Engineer: A helical phenylalanine near the N terminus marks our site on the target, a SprT-like domain-containing protein from Crocinitomicaceae.

The target is: MVQFSETLRPFLPSGTEYYVAKFLIEHVVHFKVSKKRSTKLGDYRQPFEGEPHRISVNGDLNQYAFLVTTIHEMAHLTTFDKFGNRVKSHGKEWKAEFADLFQPIVERDILPSDVTMAVNNYLKNAKAASCSDERLYRVLRRYNKNKGILVEHLEMGAIFEIKGRAFQLGKKLRKRYECKDLANGKTYRVLGLAEIDKLREDE

The starting 79-residue minibinder is: MKFKIKSAEKKGDNFYEVEGEVELKTKDGKKKVRRFRGRLLELSPDLFALVYVVLDDDDDDDELELVLVPAPADELVIQ

Modelled complex:
């Protein structure tokens, strides 16, 4: 199991790979990490004529988008298992399954707060998914690699990530800014010209 | 579906690196034998998990394509 879950590690947030791997094995899912597809981020195919459950997720997604997309497709699986094809694809049953599957991730406090909030907001929307999907997708896109965003472009108090570590921007020195590491509480002096990997946005 | 294991090398407890062949459907729905390289993990005496990539897929860009499948022991054919 551990080595099986480690195969997923490049694609998922640390601490979620075992959860996903266990689901795939228990439900006998054929899981494929796909080349980039422009029309969809993931896909679920129900068992049919000897074919098993099949899930695919685009391999070029950032780790948070990959996780959310994977859970999205897992929710289609559990919805099909419980209700067959008698319910709407993204109706209340699907939303309940997604919420149940997502809850263990929330409890581990692994995700950025904006991602968690965006998922919760998505689940509250009972109407047309297109607008809710776009808002969730916009938040998830924040974690795509950013080029040209420098520490000096940020506002005081901005929360950003470099190499998977989260910092809060503090006061400017000459060439550097005081940045508080949110995991250990230590303050580092970071060059204003340093390029950030991610900018967190609170709403 | 059956996986024909052509070679297997034990790399740890319950863990093997393998190469072999598997029959997969092409884009037009026909079946074609494909070469693969993968990892075979023993979950129990009767159940394995196979993680593999196709080696001879010549469809344009070779993005990493990972397939993760449970494999009952009686569906593994050792050559």
């Amino acid at each position: 199991m551990v080595q099986f879950s480690e195969t997923l590690r490049p694609f998922l947030p640390s601490g979620t790979e075992y959860y996903v791997a266990k689901f795939l094995i228990e439900h006998v899912v054929h899981f494929k990490v796909s080349k980039k597809r422009s029309t969809k981020l993931g896909d679920y195919r129900q068992p049919f004529e000897g074919e098993p459950h099949r899930i695919s997720v685009n391999g070029d997604l950032n780790q948070y988008a990959f996780l959310v997309t994977t859970i999205h497709e897992m929710a289609h699986l559990t919805t099909f298992d419980k209700f067959g094809n008698r319910v709407k694809s993204h109706g209340k049953e699907w939303k309940a399954e997604f919420a149940d599957l997502f809850q263990p991730i929330v409890e581990r406090d692994i995700l950025p707060s904006d991602v968690t909030m965006a998922v919760n907001n998505y689940l509250k929307n009972a109407k047309a998914a297109s607008c809710s999907d776009e808002r969730l997708y916009r938040v998830l896109r924040r974690y795509n690699k950013n080029k040209g965003i420098l520490v000096e472009h940020l506002e005081m108090g901005a929360i950003f990530e470099i190499k998977g570590r989260a910092f809060q921007l503090g006061k400017k020195l000459r060439k550097r800014y005081e940045c508080k590491d949110l995991a250990n509480g230590k303050t580092y002096r970071v060059l204003g010209l340093a390029e950030i990997d991610k900018l967190r946005e609170d709403e | 579906m059956k996986f024909k294991i052509k070679s297997a090398e034990k790399k740890g407890d319950n863990f093997y690196e393998v190469e072999g062949e598997v029959e997969l459907k092409t884009k037009d729905g026909k079946k074609k034998v494909r070469r693969f390289r993968g990892r075979l993990l023993e979950l129990s005496p009767d159940l394995f998990a196979l993680v593999y990539v196709v080696l001879d897929d010549d469809d344009d860009d070779d993005e990493l394509e990972l397939v993760l499948v449970p494999a009952p022991a009686d569906e593994l054919v050792i050559q």

Analyst: All structures and outcomes here are computed rather than measured, each effect coming from a comparison of predicted interfaces.

Engineer: What do the binder replacements G12A/D61K/L68I do?

Analyst: The variant scores above the start and becomes the running best. The start has no reliable placement, but now I68, on the binder's fifth strand, rests against the target's hydrophobic I25 and V28. A12 and K61 only graze target Q3 and K35. No replacement can be credited alone.

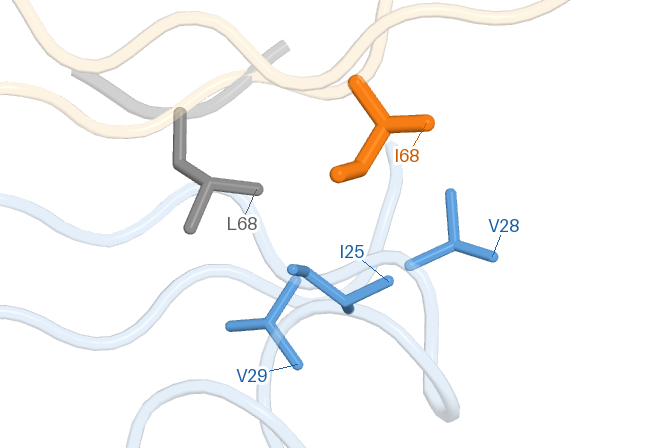
L68I near target I25, V28 and V29, with the old binder laid onto the new pose, the old side chain gray, the new orange and target residues blue. In every panel, a dashed line is a polar contact in that particular model; the text goes by what most predictions agree on, which may be fewer bonds.

Engineer: And adding D57E/I68F?

Analyst: It comes out ahead in the prediction and is carried forward. F68 keeps target I25 and V28, reaches V29 and H30, and makes a backbone hydrogen bond to H30. Binder L66 gains target L24 and F31. Position 57 makes no lasting contact either way, so the larger ring is the likelier cause.

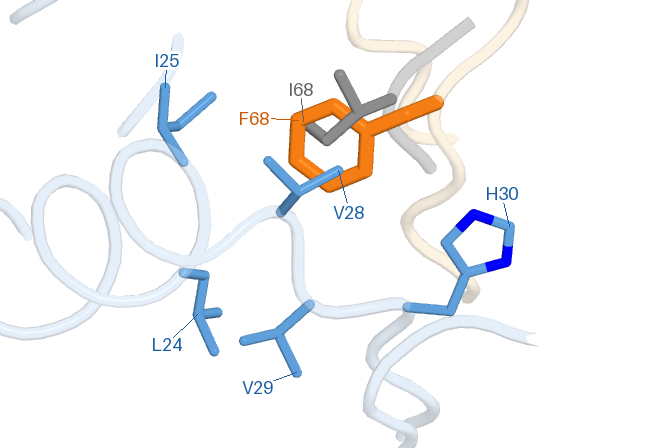
I68F beside target L24, I25, V28, V29 and H30.

Engineer: What about V51A/L64S/E65L/V69Q?

Analyst: This is predicted to be beneficial and becomes the running best. The pose shifts, and backbone pairing with target V33 passes from binder position 64 to L65, which also covers target S34, K35 and G59, where E65 hardly engaged. S64 meets target K32, Q69 meets H30, and A51 stays on F4 and T7. Binder F68 now sits among target F4, L8, A21, L24, I25 and F31, a hydrophobic pocket.

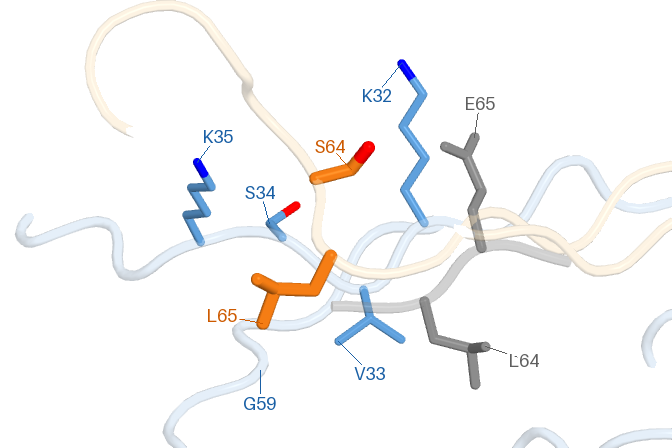
L64S/E65L along target K32 to K35 and G59, with the old binder laid onto the new pose.

Engineer: How does A49K/L65F/F68K fare?

Analyst: It scores far below the running best, with no dependable pose. Lysines replace binder A49 and F68, both of which lay against target F4 and I25, so burying charge is a plausible cause.

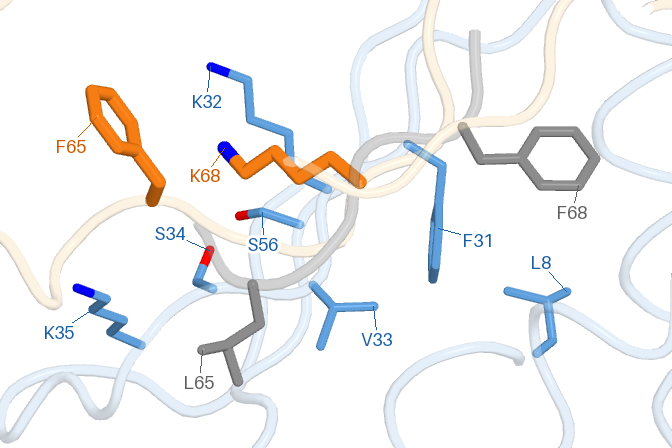
F68K/L65F laid onto the earlier pose, near target L8, F31, V33 and K35.

Engineer: And R39K/A51Q/D59Y/F68Y?

Analyst: It underperforms in silico. K39 lacks the arginine's hydrogen bonds to target Q3 and T7, and Y59 loses the salt bridge to K35. Y68 hydrogen-bonds to target F4 and T7 but gives up packing with A21, I25 and F31, while Q51 retains F4 and T7. Any of these losses could matter.

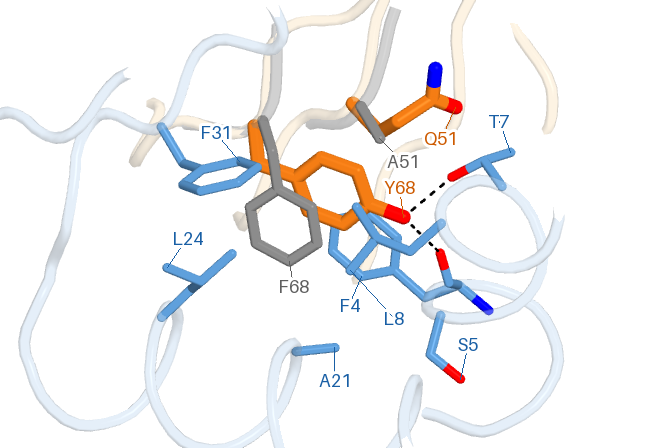
F68Y/A51Q among target F4, T7, L8, L24 and F31.

Engineer: What happens with D59A/D62V?

Analyst: That pair is predicted to be harmful. In the binder's loop, V62 gains a backbone hydrogen bond to target K35, but A59 cannot form the salt bridge. The charge pair seems to be worth more.

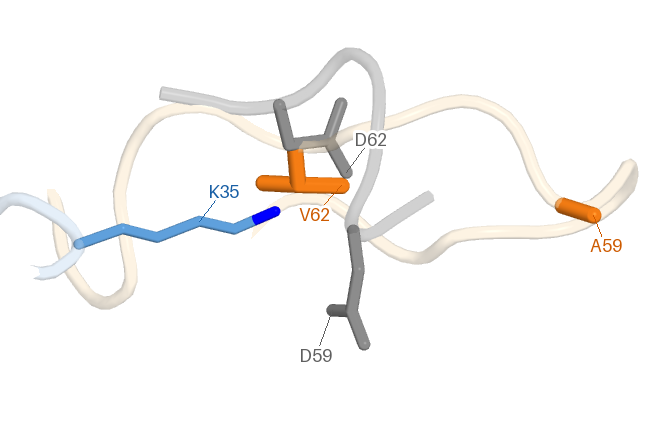
D62V/D59A near target K35.

Engineer: And F15N/L41F/V67R/Q69E?

Analyst: It is predicted to be neutral and is not kept. N15 trades packing on target Q3 and F4 for a hydrogen bond to Q3, and F41 spreads over Q3, F4 and T7. R67 approaches the like-charged target K32, and binder R39 loses its bond to T7. Binder K25 gains a salt bridge with target E51, so gains may offset losses.

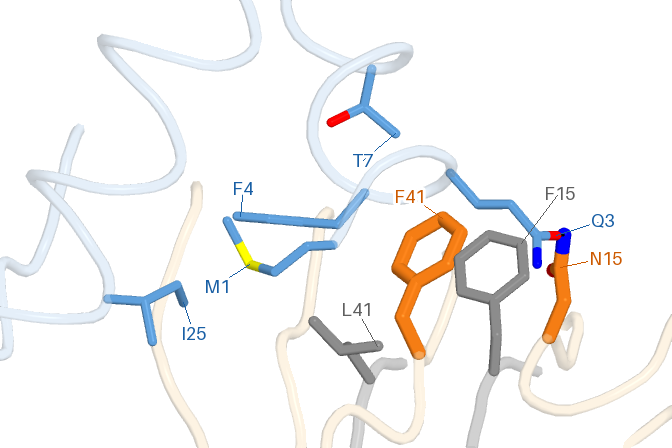
L41F/F15N beside target M1, Q3, F4 and T7.

Engineer: What of V67S/Q69L?

Analyst: It comes out behind in the prediction. Position 67 stays peripheral and L69 still lies on target H30, so the local contacts explain little. Elsewhere, binder E63 loses its backbone bond with target K35.

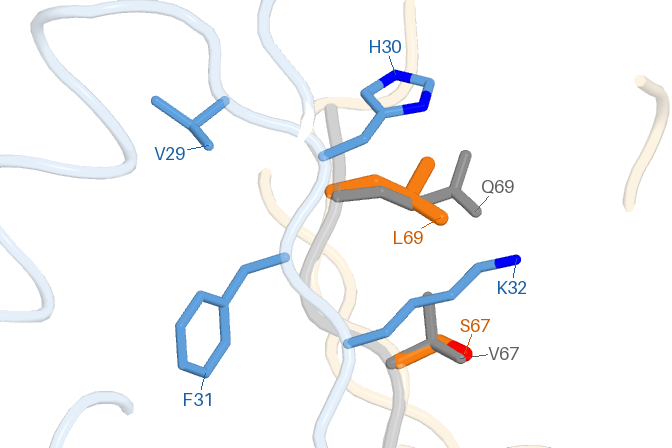
Q69L/V67S along target V29 to K32.

Engineer: How about R39M/A49K/L65V/P70G?

Analyst: This is predicted to be strongly deleterious, leaving no trustworthy placement. Lysine again replaces the alanine facing target F4 and I25, a recurring suspect. However, the binder also loses the arginine that bonds to target Q3 and T7, the leucine on V33 and the proline on V28.

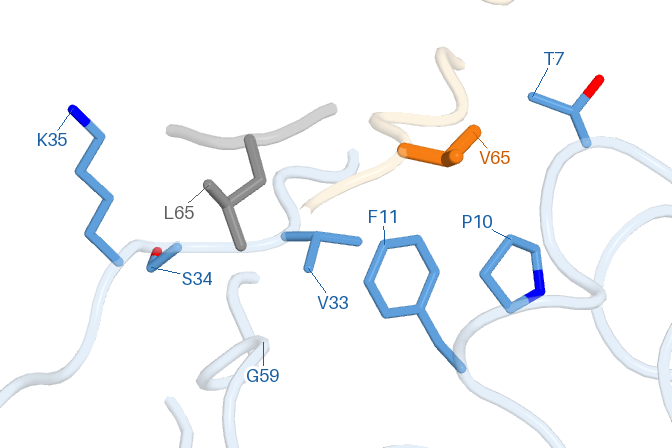
L65V laid onto the earlier pose, near target V33, S34, K35 and G59.

Engineer: And R39Y/A51L/L66M/V67Y?

Analyst: It underperforms by a wide margin in silico. Y39 touches target F4 and T7 without the arginine's hydrogen bonds, M66 leaves T7, and binder E63 loses its backbone bond to target K35. L51 reaches target L8 and Y67 leans on K32, but the added bulk may crowd the interface.

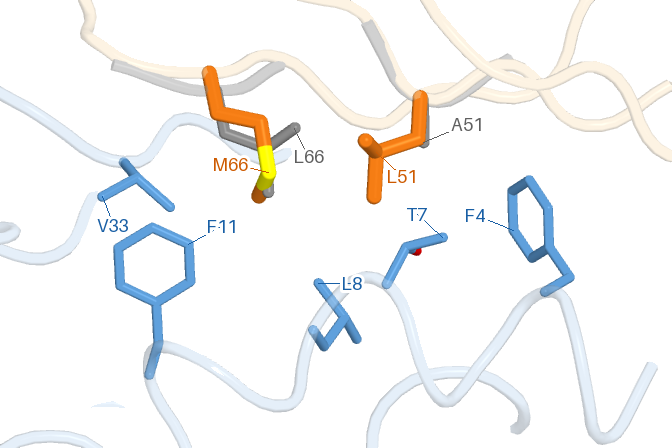
L66M/A51L against target F4, T7, L8, F11 and V33.

Engineer: What does F15Y/L41N/E63F/S64Q give?

Analyst: It falls far behind in the prediction. The pose changes: F63 packs against target T7, F11 and V33, pairing its backbone with V33 instead of K35. Y15 leaves target F4 and N41 only brushes it, which suggests that uncovering this ring is costly.

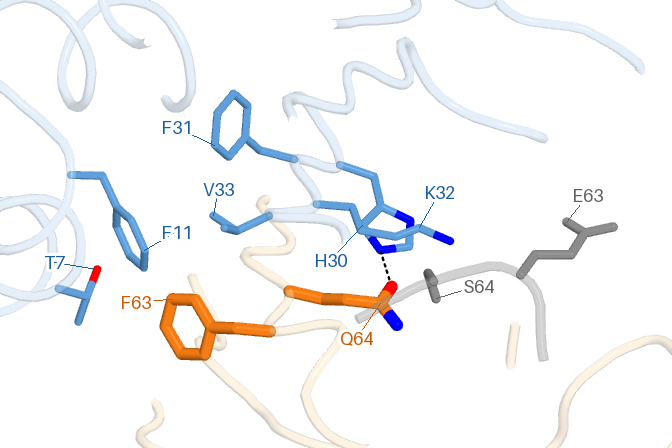
E63F/S64Q near target T7, F11, K32 and V33, with the old binder laid onto the new pose.

Engineer: And E9V/V67I/F68I?

Analyst: It scores level with the running best, which stays. I68 covers less of the pocket but holds target F4, L8 and F31, along with the backbone bond to F31. V9 is off the interface and I67 is marginal. A ring is apparently not essential at 68 in this pose.

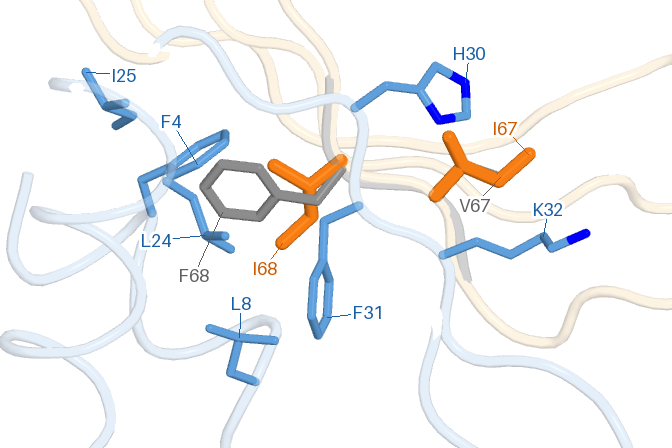
F68I/V67I beside target F4, L8, F31 and K32.

Engineer: What about F15Q/L50M/F68E/P70H?

Analyst: It is predicted to be very harmful, and no convincing pose remains. E68 would put a charge in the hydrophobic pocket, a likely cause, although the binder's ring on target F4 and proline on V28 also go.

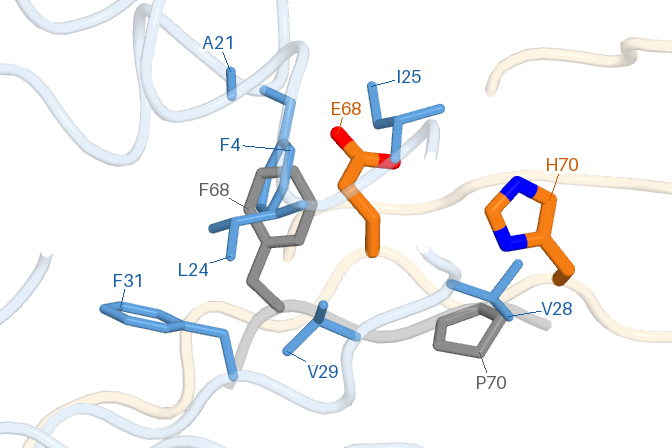
F68E/P70H with target F4, L24, I25, V28 and F31.

Engineer: And L50E/F68V?

Analyst: This scores far below the running best. V68 keeps target F4, L24 and F31 but loses L8, A21 and I25, and binder E63 lets go of target K35. Valine may be too small. Position 50 scarcely meets the target either way, but glutamate there could disturb the binder's own fold.

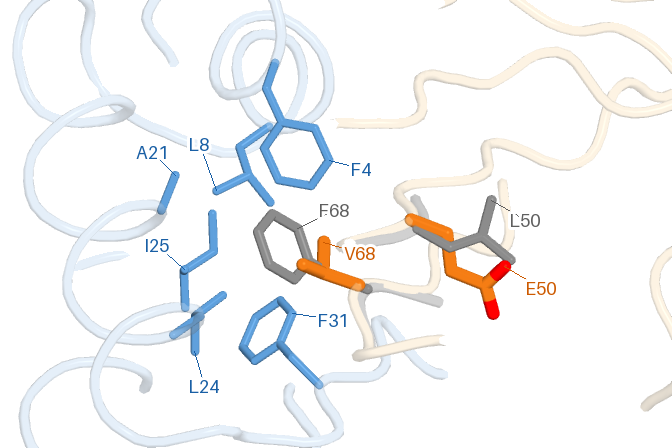
F68V/L50E near target F4, L8, A21, L24, I25 and F31.

Engineer: How does R39M/E63V/L66F/Q69E do?

Analyst: It comes out far behind in the prediction. Leucine at 66 lay on target T7, F11 and V33, whereas F66 only skims H30 to K32. Backbone bonds to target V33 and K35 disappear, as do binder R39's hydrogen bonds. The strand pairing appears to come undone.

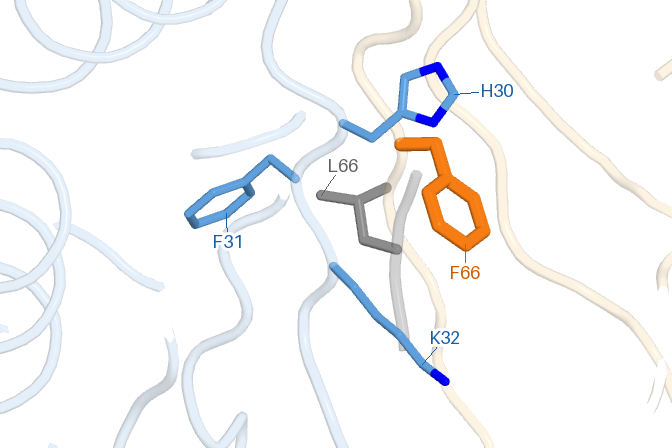
L66F beside target H30, F31 and K32, with the old binder laid onto the new pose.

Engineer: And K11T/D62Y/F68H?

Analyst: It underperforms heavily in silico. H68 keeps the backbone bond to target F31 but packs only against F4 and I25. Binder positions 11 and 62 lose merely glancing contacts, so the polar ring is the likelier problem.

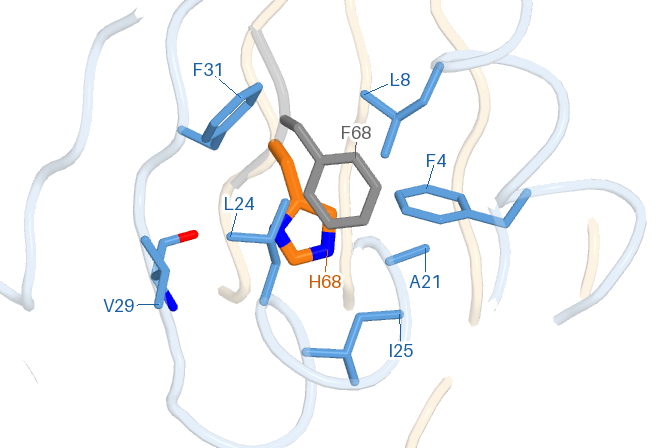
F68H among target F4, L8, L24, I25 and F31.

Engineer: What about L43I/A49S/P70K?

Analyst: These are predicted to be harmless, with no gain, and are not kept. I43 still meets target I25, S49 meets F4 and I25, and K70 meets V28, though binder F68 loses target L8. Serine probably fits at 49 because it is small.

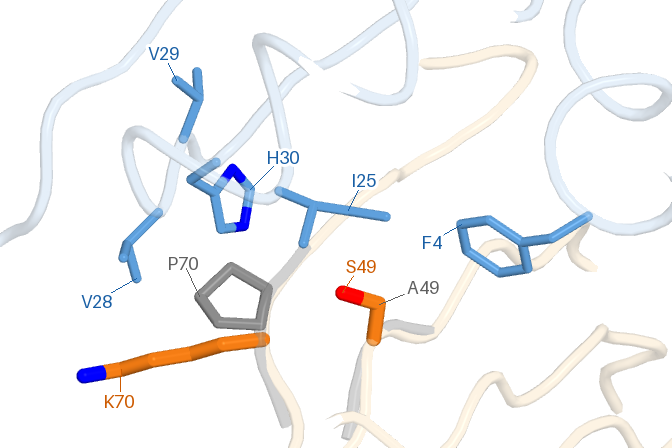
A49S/P70K near target F4, I25 and V28.

Engineer: And F15M/L41I/E63S/F68Y?

Analyst: It scores far below the running best. M15 leaves target F4, I41 leaves M1, and S63 loses the backbone bond to K35. Binder R39 gains a salt bridge to target E6 but loses F4 and its bond to T7. Y68 again misses target A21 and I25, perhaps because its hydroxyl suits the pocket poorly.

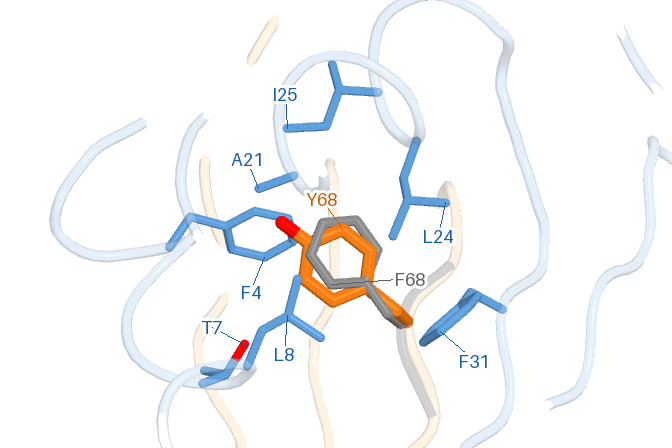
F68Y among target F4, L8, A21, L24, I25 and F31.

Engineer: Which design is best overall?

Analyst: The third variant, which scores far above the start and has a confidently predicted interface. It carries G12A/V51A/D57E/D61K/L64S/E65L/L68F/V69Q.

Its sequence is: MKFKIKSAEKKADNFYEVEGEVELKTKDGKKKVRRFRGRLLELSPDLFALAYVVLDEDDDKDESLLVFQPAPADELVIQ

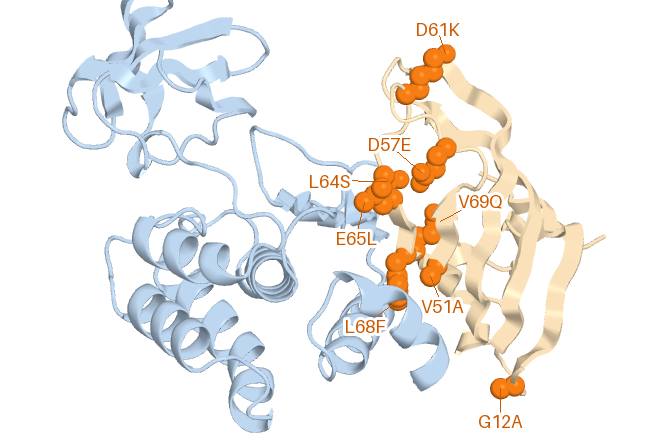
The whole final complex, with the target pale blue, the binder pale orange and side chains that differ from the start as orange spheres.

Engineer: So what does this target want from a binder?

Analyst: The predictions favor a strand and adjoining loop whose backbone pairs with target F31, V33 and K35, with binder leucines 65 and 66 around V33. Position 68 needs a sizeable nonpolar side chain, phenylalanine or isoleucine, for the pocket between target F4 and F31. They also favor covering target F4 with hydrophobic residues at 15 and 41 and small ones at 49 and 51. Binder R39 supplies hydrogen bonds to target Q3 and T7, and D59 a negative charge for K35.

Since the replacements come in groups, individual blame is inferred. Still, the predictions argue against charged or polar residues at 68, lysine at 49, bulk at 51, and changes that break the backbone pairing.